# A minibinder on the helices of a Penicillium HPt domain-containing protein

The surface our binder covers is mostly helical, a stretch of hydrophobic side chains bordered by charged ones, with a loop at one end. It belongs to an HPt domain-containing protein from Penicillium.

Here is the target: MEKNELNIKLKGVLDMTVFSQLLEMDEEEDRKSSSTALYGFIERGQEKVDYMEIALSKRDFVSLIFKSESLQQCAAALGFRKFHESCENIERVGAMMSIHGEVAEAIEMFRLTLIKEEIGNLNDSLLSARTAINSFYKDSS

And here is the starting binder, 87 residues long: GPPTLREQLEVMQKNPEKIPSDFLFVLADVIYNRLHQRNELKPSPELDKFFAEKKALWRSGKFAKLPDAEKKAIAKEQIRRLLEGIK

Folding the sequences together gives this model.
């Protein structure tokens, strides 16, 4: 992959300032610290996103919010900007109080639709991140 | 099937007094993020600045302290601008 094309793909999934700082913490020879952190997040993130899909199917917003919150800080620390934004949206929409009255059913169904779409964005972000990061570490080794 | 983002905005526009103000605000903000991500909004720096300012107001905790009428007015303006801005 061309260096410029790789840089564009990385910028699409990572905050490059944060990523550069993470790379500076590596020992010179093998990039183990940065790669372990990023791949570890992707694996643990995928497990939590899968749990969030189950929680949504049960309308278990408490579990949804806890999983989303647990991922937000790590995503921000590692520079997964789009992932962090989707987690924030899930938290905000999931934390809303239930409503009653004439429009309650329509709004509740829309809340579920929005959260389902954000979970889809989390999955897409993990896939895009793995692809770009695989290319980076493969070319760097 | 599930409602489109435009259809949901129209429900919100027609029924703003039936939806808690904080809820209406958050829904409008998340819909903006989605439309923007999907490239379904006409380019508008003014729209983007408006939503960035209101998101900052929410994140700071200052939105929660506003009078309810002001919260509702902000949410109604979010919805109006989104409906005008959709490609």
């Amino acid at each position: 992959m061309e260096k410029n094309e790789l840089n564009i793909k990385l910028k699409g999934v990572l905050d490059m300032t944060v990523f550069s700082q993470l790379l500076e913490m590596d020992e010179e020879e093998d990039r183990k610290s940065s790669s372990t952190a990023l791949y570890g997040f992707i694996e643990r993130g995928q497990e939590k996103v899968d749990y969030m899909e189950i929680a949504l199917s049960k309308r278990d917003f408490v579990s949804l919010i806890f999983k989303s919150e647990s991922l937000q800080q790590c995503a921000a620390a590692l520079g997964f900007r789009k992932f962090h934004e989707s987690c924030e949206n899930i938290e905000r929409v999931g934390a809303m109080m239930s409503i009653h009255g004439e429009v309650a059913e329509a709004i509740e169904m829309f809340r579920l639709t929005l959260i389902k779409e954000e979970i889809g964005n989390l999955n897409d972000s993990l896939l895009s991140a793995r692809t770009a990061i695989n290319s980076f570490y493969k070319d760097s080794s | 099937g599930p409602p489109t983002l435009r259809e949901q905005l129209e429900v919100m526009q027609k029924n703003p007094e039936k939806i808690p103000s904080d809820f209406l605000f958050v829904l409008a903000d998340v819909i903006y993020n989605r439309l923007h991500q999907r490239n379904e909004l006409k380019p508008s720096p003014e729209l983007d600045k408006f939503f960035a300012e209101k998101k900052a107001l929410w994140r700071s905790g200052k939105f929660a302290k506003l009078p309810d009428a002001e919260k509702k007015a902000i949410a109604k303006e979010q919805i109006r601008r989104l409906l005008e801005g959709i490609k």

Every structure and outcome we look at is a computed prediction, not a laboratory result. Each swap is made in the binder, and each mutant is compared with the template, the best design so far.

## Helix 2 and the target's loop

We begin with phenylalanine 23 to asparagine, together with glutamate 40 to glutamine. The predicted effect is positive, and this mutant becomes the template. The ring lay against the target's Met96, Ile99, Ile107 and Arg111. Asparagine keeps Met96 and hydrogen-bonds to the backbone of Met97, which plausibly suits a loop with exposed backbone. Position 40 has no lasting contact either way, but we cannot divide the credit.

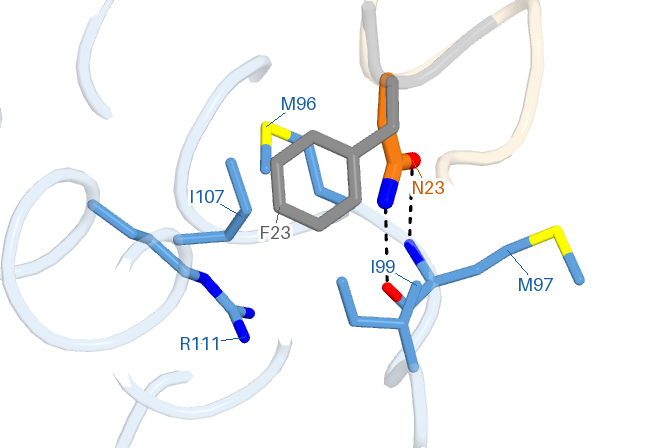
Phenylalanine 23 to asparagine beside Met96, Met97, Ile99, Ile107 and Arg111, with the old side chain gray, the new one orange and target residues blue. In every panel, a dashed line is a polar contact in that particular model; the text follows the consensus of the predictions, so the two can differ.

Next comes valine 26 to isoleucine, and the predicted effect is neutral. Both side chains rest on the target's Arg92, Val93 and Met96, so the extra carbon finds no new partner. We keep valine.

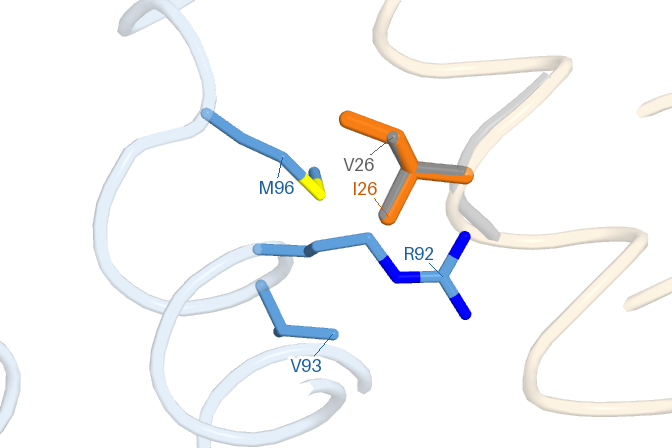
Valine 26 to isoleucine, with the target's Arg92, Val93 and Met96.

## Helix 1 and the binder's N-terminus

Now take leucine 5 to methionine with methionine 12 to tyrosine. The prediction is essentially unchanged, and the template stays. Methionine meets the target's Phe110 just as leucine did. Tyrosine settles on the target's Ile107, which Met12 only grazed, but the binder's Leu27 loses that same partner, so this may simply be a trade.

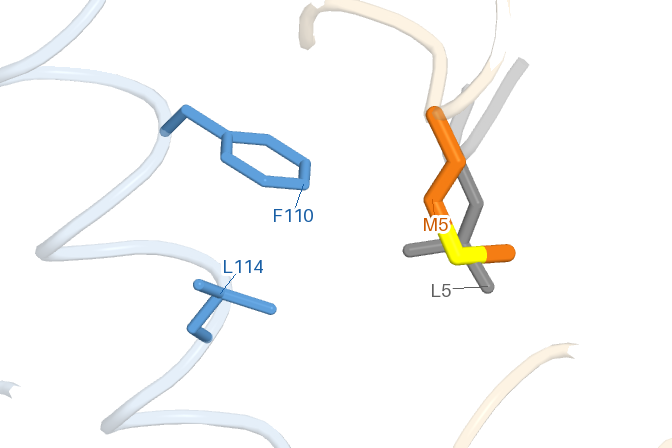
Leucine 5 to methionine, near the target's Phe110 and Leu114.

Proline 3 to glutamate also has a neutral predicted effect and is set aside. Neither residue holds on to the target from this loop. The binder's Lys18 loses its salt bridge to the target's Glu102, at no evident cost.

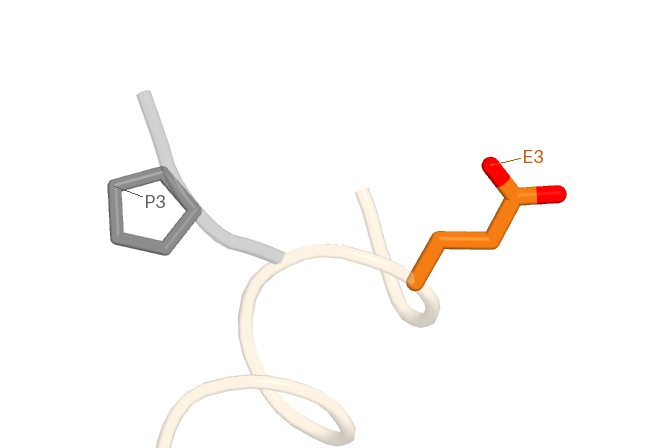
Proline 3 to glutamate, with the old binder overlaid on the new pose and no target residue near enough to draw.

## Around Arg92

Our next mutant pairs valine 26 to alanine with arginine 59 to glutamine. The predicted effect is strongly negative, so we drop it. Alanine hardly reaches the target's Arg92 and Met96 and loses Val93. Over on helix 3, neutral glutamine gives up the salt bridge to the target's Glu88. Either loss could matter, and this mutant cannot separate them.

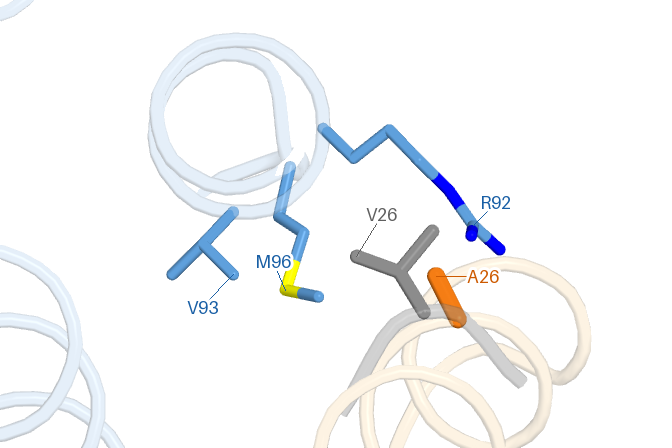
Valine 26 to alanine, with the target's Arg92, Val93 and Met96.

## Around Phe110

With proline 3 to leucine, the prediction holds level, and proline stays. Leucine just brushes the target's Ala106, where proline had no stable contact, which is apparently too little to count.

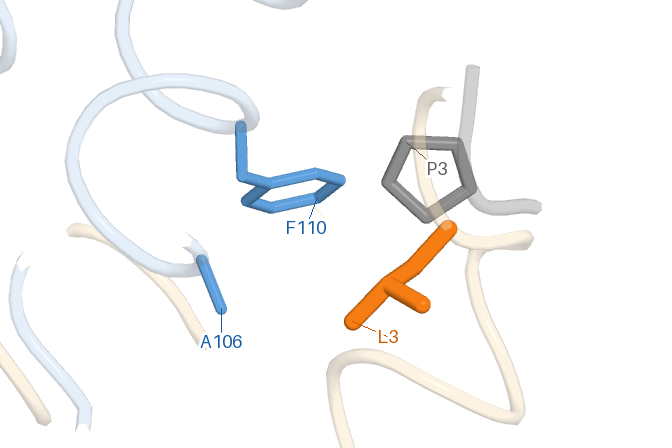
Proline 3 to leucine, near the target's Ala106 and Phe110.

Leucine 27 to serine has a large negative predicted effect, and we keep leucine. From helix 2, it lay against the target's Met96, Ile107 and Phe110. Serine only skims Met96, and the binder's Leu5 loses Phe110 as well. A small polar residue probably leaves a gap in this hydrophobic patch.

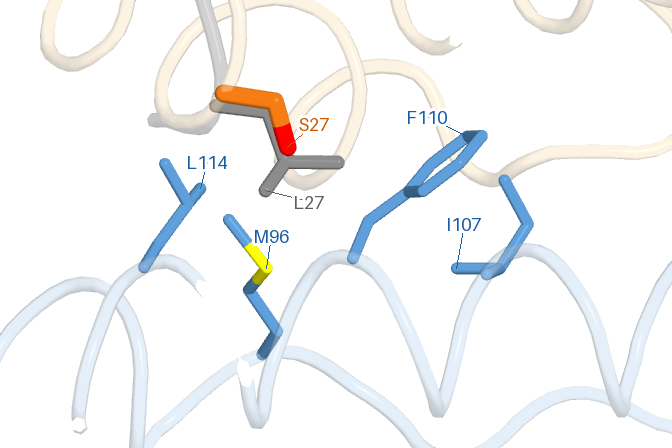
Leucine 27 to serine, among the target's Met96, Ile107, Phe110 and Leu114.

## The far end of helix 2

For glutamine 37 to asparagine, the predicted effect is negligible, and the template stands. Glutamine was only just touching the target's Asn121, so the shorter amide, which falls out of reach, has little to lose.

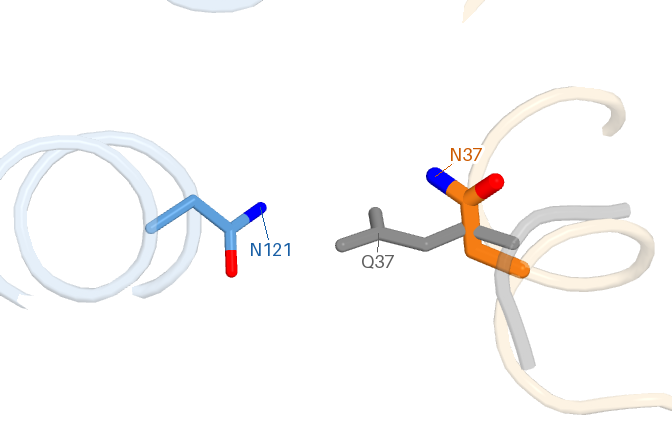
Glutamine 37 to asparagine, with the target's Asn121.

Arginine 38 to glycine is likewise neutral in the prediction and is not kept. A salt bridge to the target's Glu117 vanishes, suggesting that this charge pair contributes little, perhaps because water competes for it.

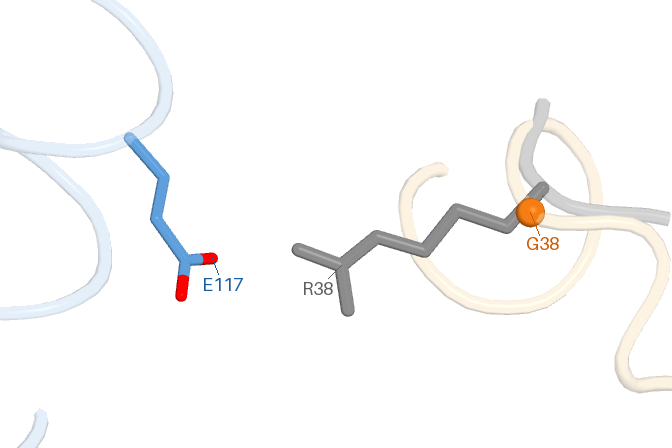
Arginine 38 to glycine, with the target's Glu117.

## The hydrophobic patch from both sides

Back on helix 1, we have glutamine 8 to methionine. Here the predicted effect is positive, and we have a new template. Glutamine lay on the target's Phe110, while methionine covers Ala106 and Ile107 too. The binder's Pro2 now meets the target's Met109, and its Pro3 meets Ala106 and Phe110, though its Leu27 lets go of Ile107. A flexible nonpolar chain seems to suit this oily surface better than an amide.

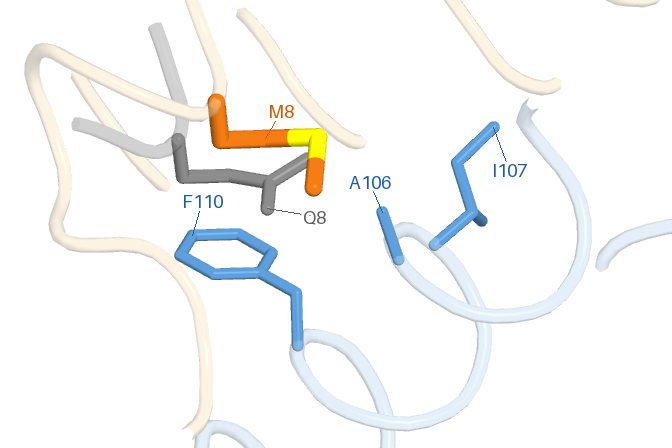
Glutamine 8 to methionine, with the target's Ala106, Ile107 and Phe110.

Leucine 27 to methionine makes no real difference to the prediction, so leucine remains. Methionine keeps the target's Met96 and Phe110 and regains Ile107. Set beside serine, this suggests that the position needs hydrophobic bulk but tolerates different shapes.

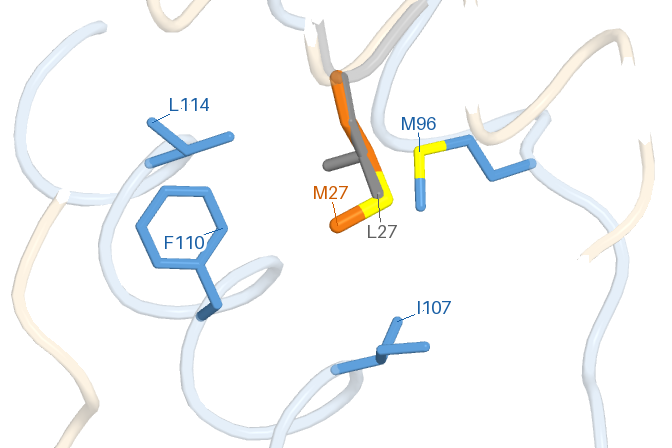
Leucine 27 to methionine, among the target's Met96, Ile107, Phe110 and Leu114.

## Leu114 and the glutamates

Consider arginine 34 to leucine, on helix 2. Its predicted effect is positive, and it joins the template. Arginine formed salt bridges with the target's Glu117 and Glu118 and a hydrogen bond to the backbone of Leu114. Leucine merely rests against Glu117. Meanwhile the binder's Met8 shifts onto the target's Thr113 and Leu114, and its Pro3 replaces Pro2 on Met109, while its Leu5 leaves Phe110. That repacking may outweigh the lost polar bonds, though the contacts alone don't settle it.

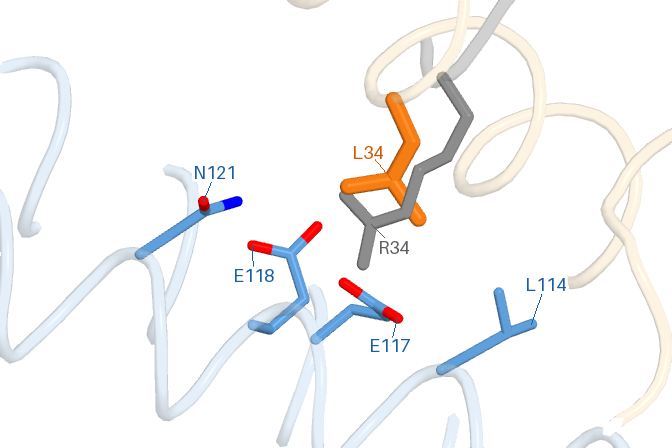
Arginine 34 to leucine, with the target's Leu114, Glu117, Glu118 and Asn121.

For methionine 8 to leucine, the predicted effect is sharply negative, and methionine stays. Leucine keeps the target's Phe110 and Leu114 but misses Thr113. Both residues are hydrophobic, so I infer that methionine's unbranched reach matters, although the visible change is small for such a drop.

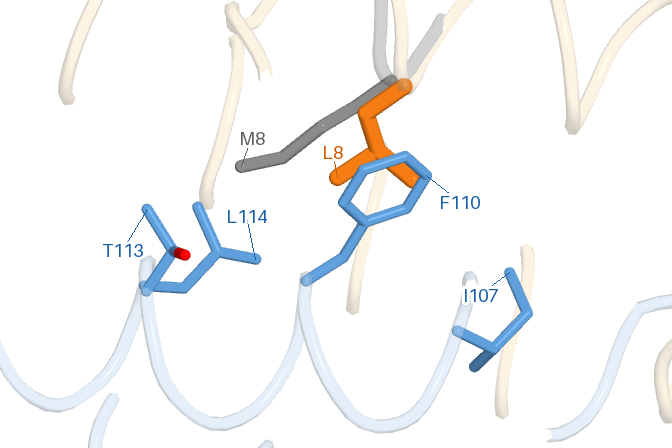
Methionine 8 to leucine, with the target's Ile107, Phe110, Thr113 and Leu114.

## The acidic border

Arginine 59 to histidine comes out neutral in the prediction and is not adopted. The salt bridge to the target's Glu88 becomes a hydrogen bond, and the binder's Asn33 gains one to the target's Asn89. A full positive charge seems unnecessary here.

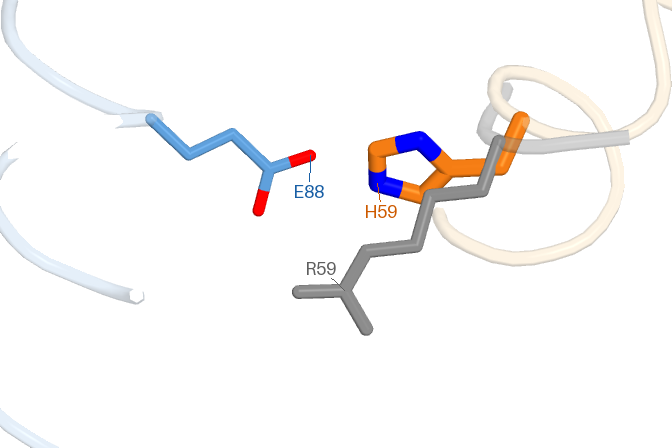
Arginine 59 to histidine, with the target's Glu88.

With arginine 38 to glutamine, the predicted effect is again neutral, and we retain arginine. A hydrogen bond replaces the salt bridge to the target's Glu117. As with glycine, the position looks undemanding.

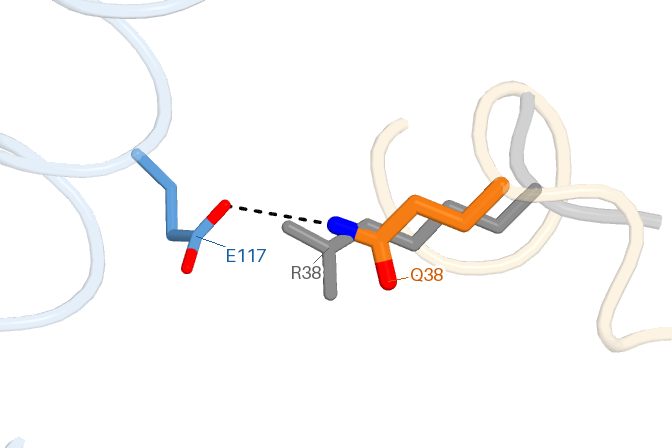
Arginine 38 to glutamine, with the target's Glu117.

## Along the face of helix 2

Now combine valine 30 to phenylalanine with arginine 38 to glycine. The predicted effect is heavily negative, and the template is unchanged. The ring keeps valine's target partners, Asn89, Val93 and Leu114, and adds Arg92, but the binder's Met8 loses Thr113 and Leu114. Glycine again forfeits the bridge to the target's Glu117. Since that was harmless on an earlier template, I suspect crowding by the ring, though it is never tested alone.

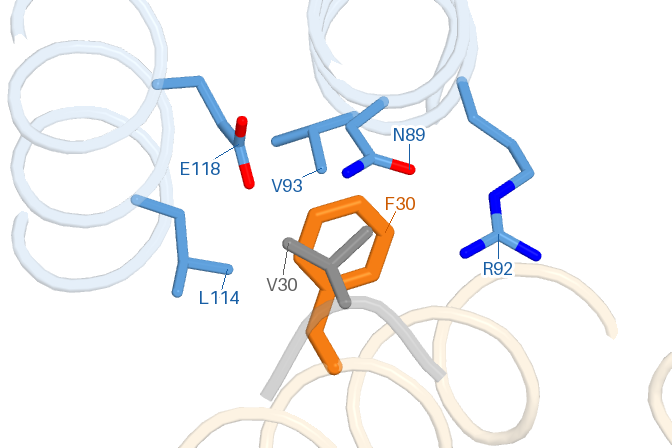
Valine 30 to phenylalanine, with the target's Asn89, Arg92, Val93, Leu114 and Glu118.

Proline 3 to isoleucine, together with valine 26 to isoleucine, has a negative predicted effect, and neither swap is kept. Position 3 holds the target's Phe110 but loses Met109, while position 26 holds Arg92 and Met96 but loses Val93. Both positions tolerated swaps earlier, so the fit may have become more exacting, but we cannot single out either one.

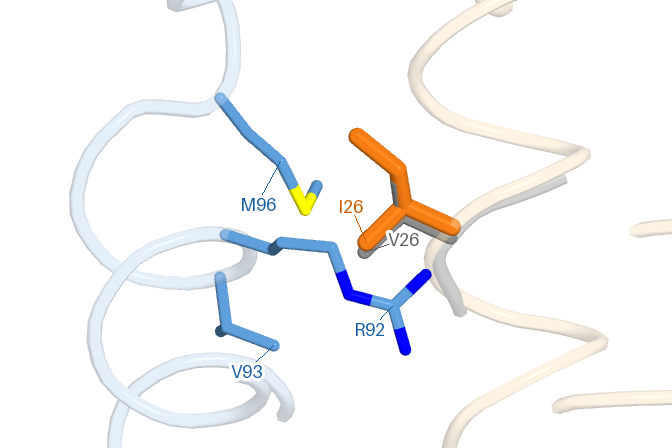
Valine 26 to isoleucine, with the target's Arg92, Val93 and Met96.

Leucine 34 to phenylalanine leaves the prediction about where it was, so we stay with leucine. The ring spreads from the target's Glu117 onto Leu114 and Glu118 without evident benefit. Either nonpolar side chain appears to serve.

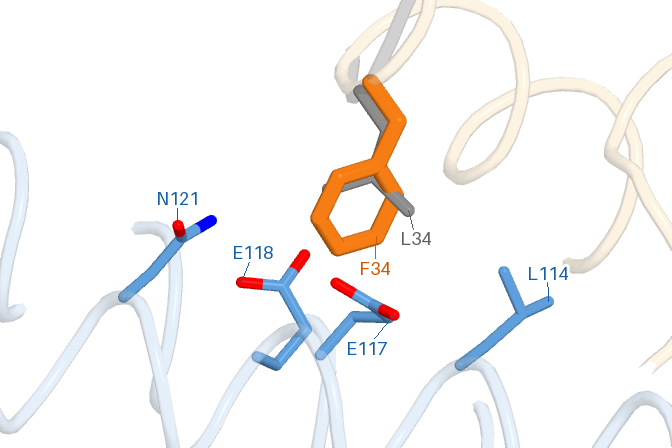
Leucine 34 to phenylalanine, with the target's Leu114, Glu117, Glu118 and Asn121.

## What this surface wants

The best design carries Met8, Asn23, Leu34 and Gln40. It is predicted to be far better than the start, with a confidently modelled interface.

Its sequence is: GPPTLREMLEVMQKNPEKIPSDNLFVLADVIYNLLHQRNQLKPSPELDKFFAEKKALWRSGKFAKLPDAEKKAIAKEQIRRLLEGIK

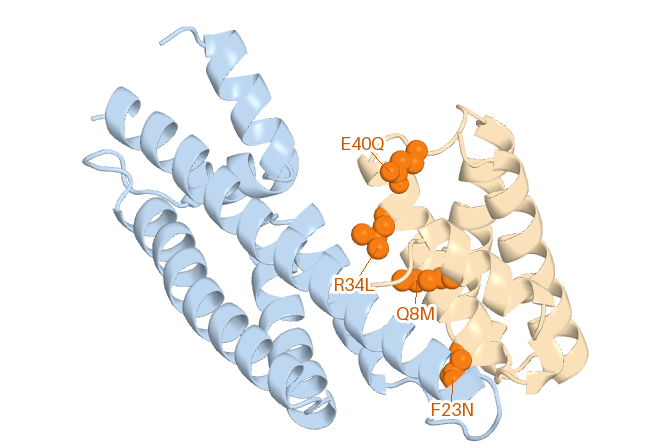
The final complex, with the target pale blue, the binder pale orange and side chains that differ from the start as orange spheres.

The predictions favor well-fitted hydrophobic packing in the middle of this site. They favor methionine at binder position 8, lying across the target's Phe110, Thr113 and Leu114, and leucine or methionine at 27, by Met96. At 34, leucine or phenylalanine is preferred to arginine, despite the target's neighboring glutamates.

With less certainty, because the evidence comes from paired swaps, they favor compact valines at binder positions 26 and 30 over the target's Val93, asparagine at 23 against its loop backbone, and proline at 3 beside its Met109. The polar border is more forgiving: binder positions 37 and 38 can lose their contacts, and 59 accepts histidine.

The swaps to avoid, by these predictions, are serine at 27 and leucine at 8, and probably an aromatic ring at 30. Shrinking 26 while removing the bond from 59 to the target's Glu88 is also disfavored.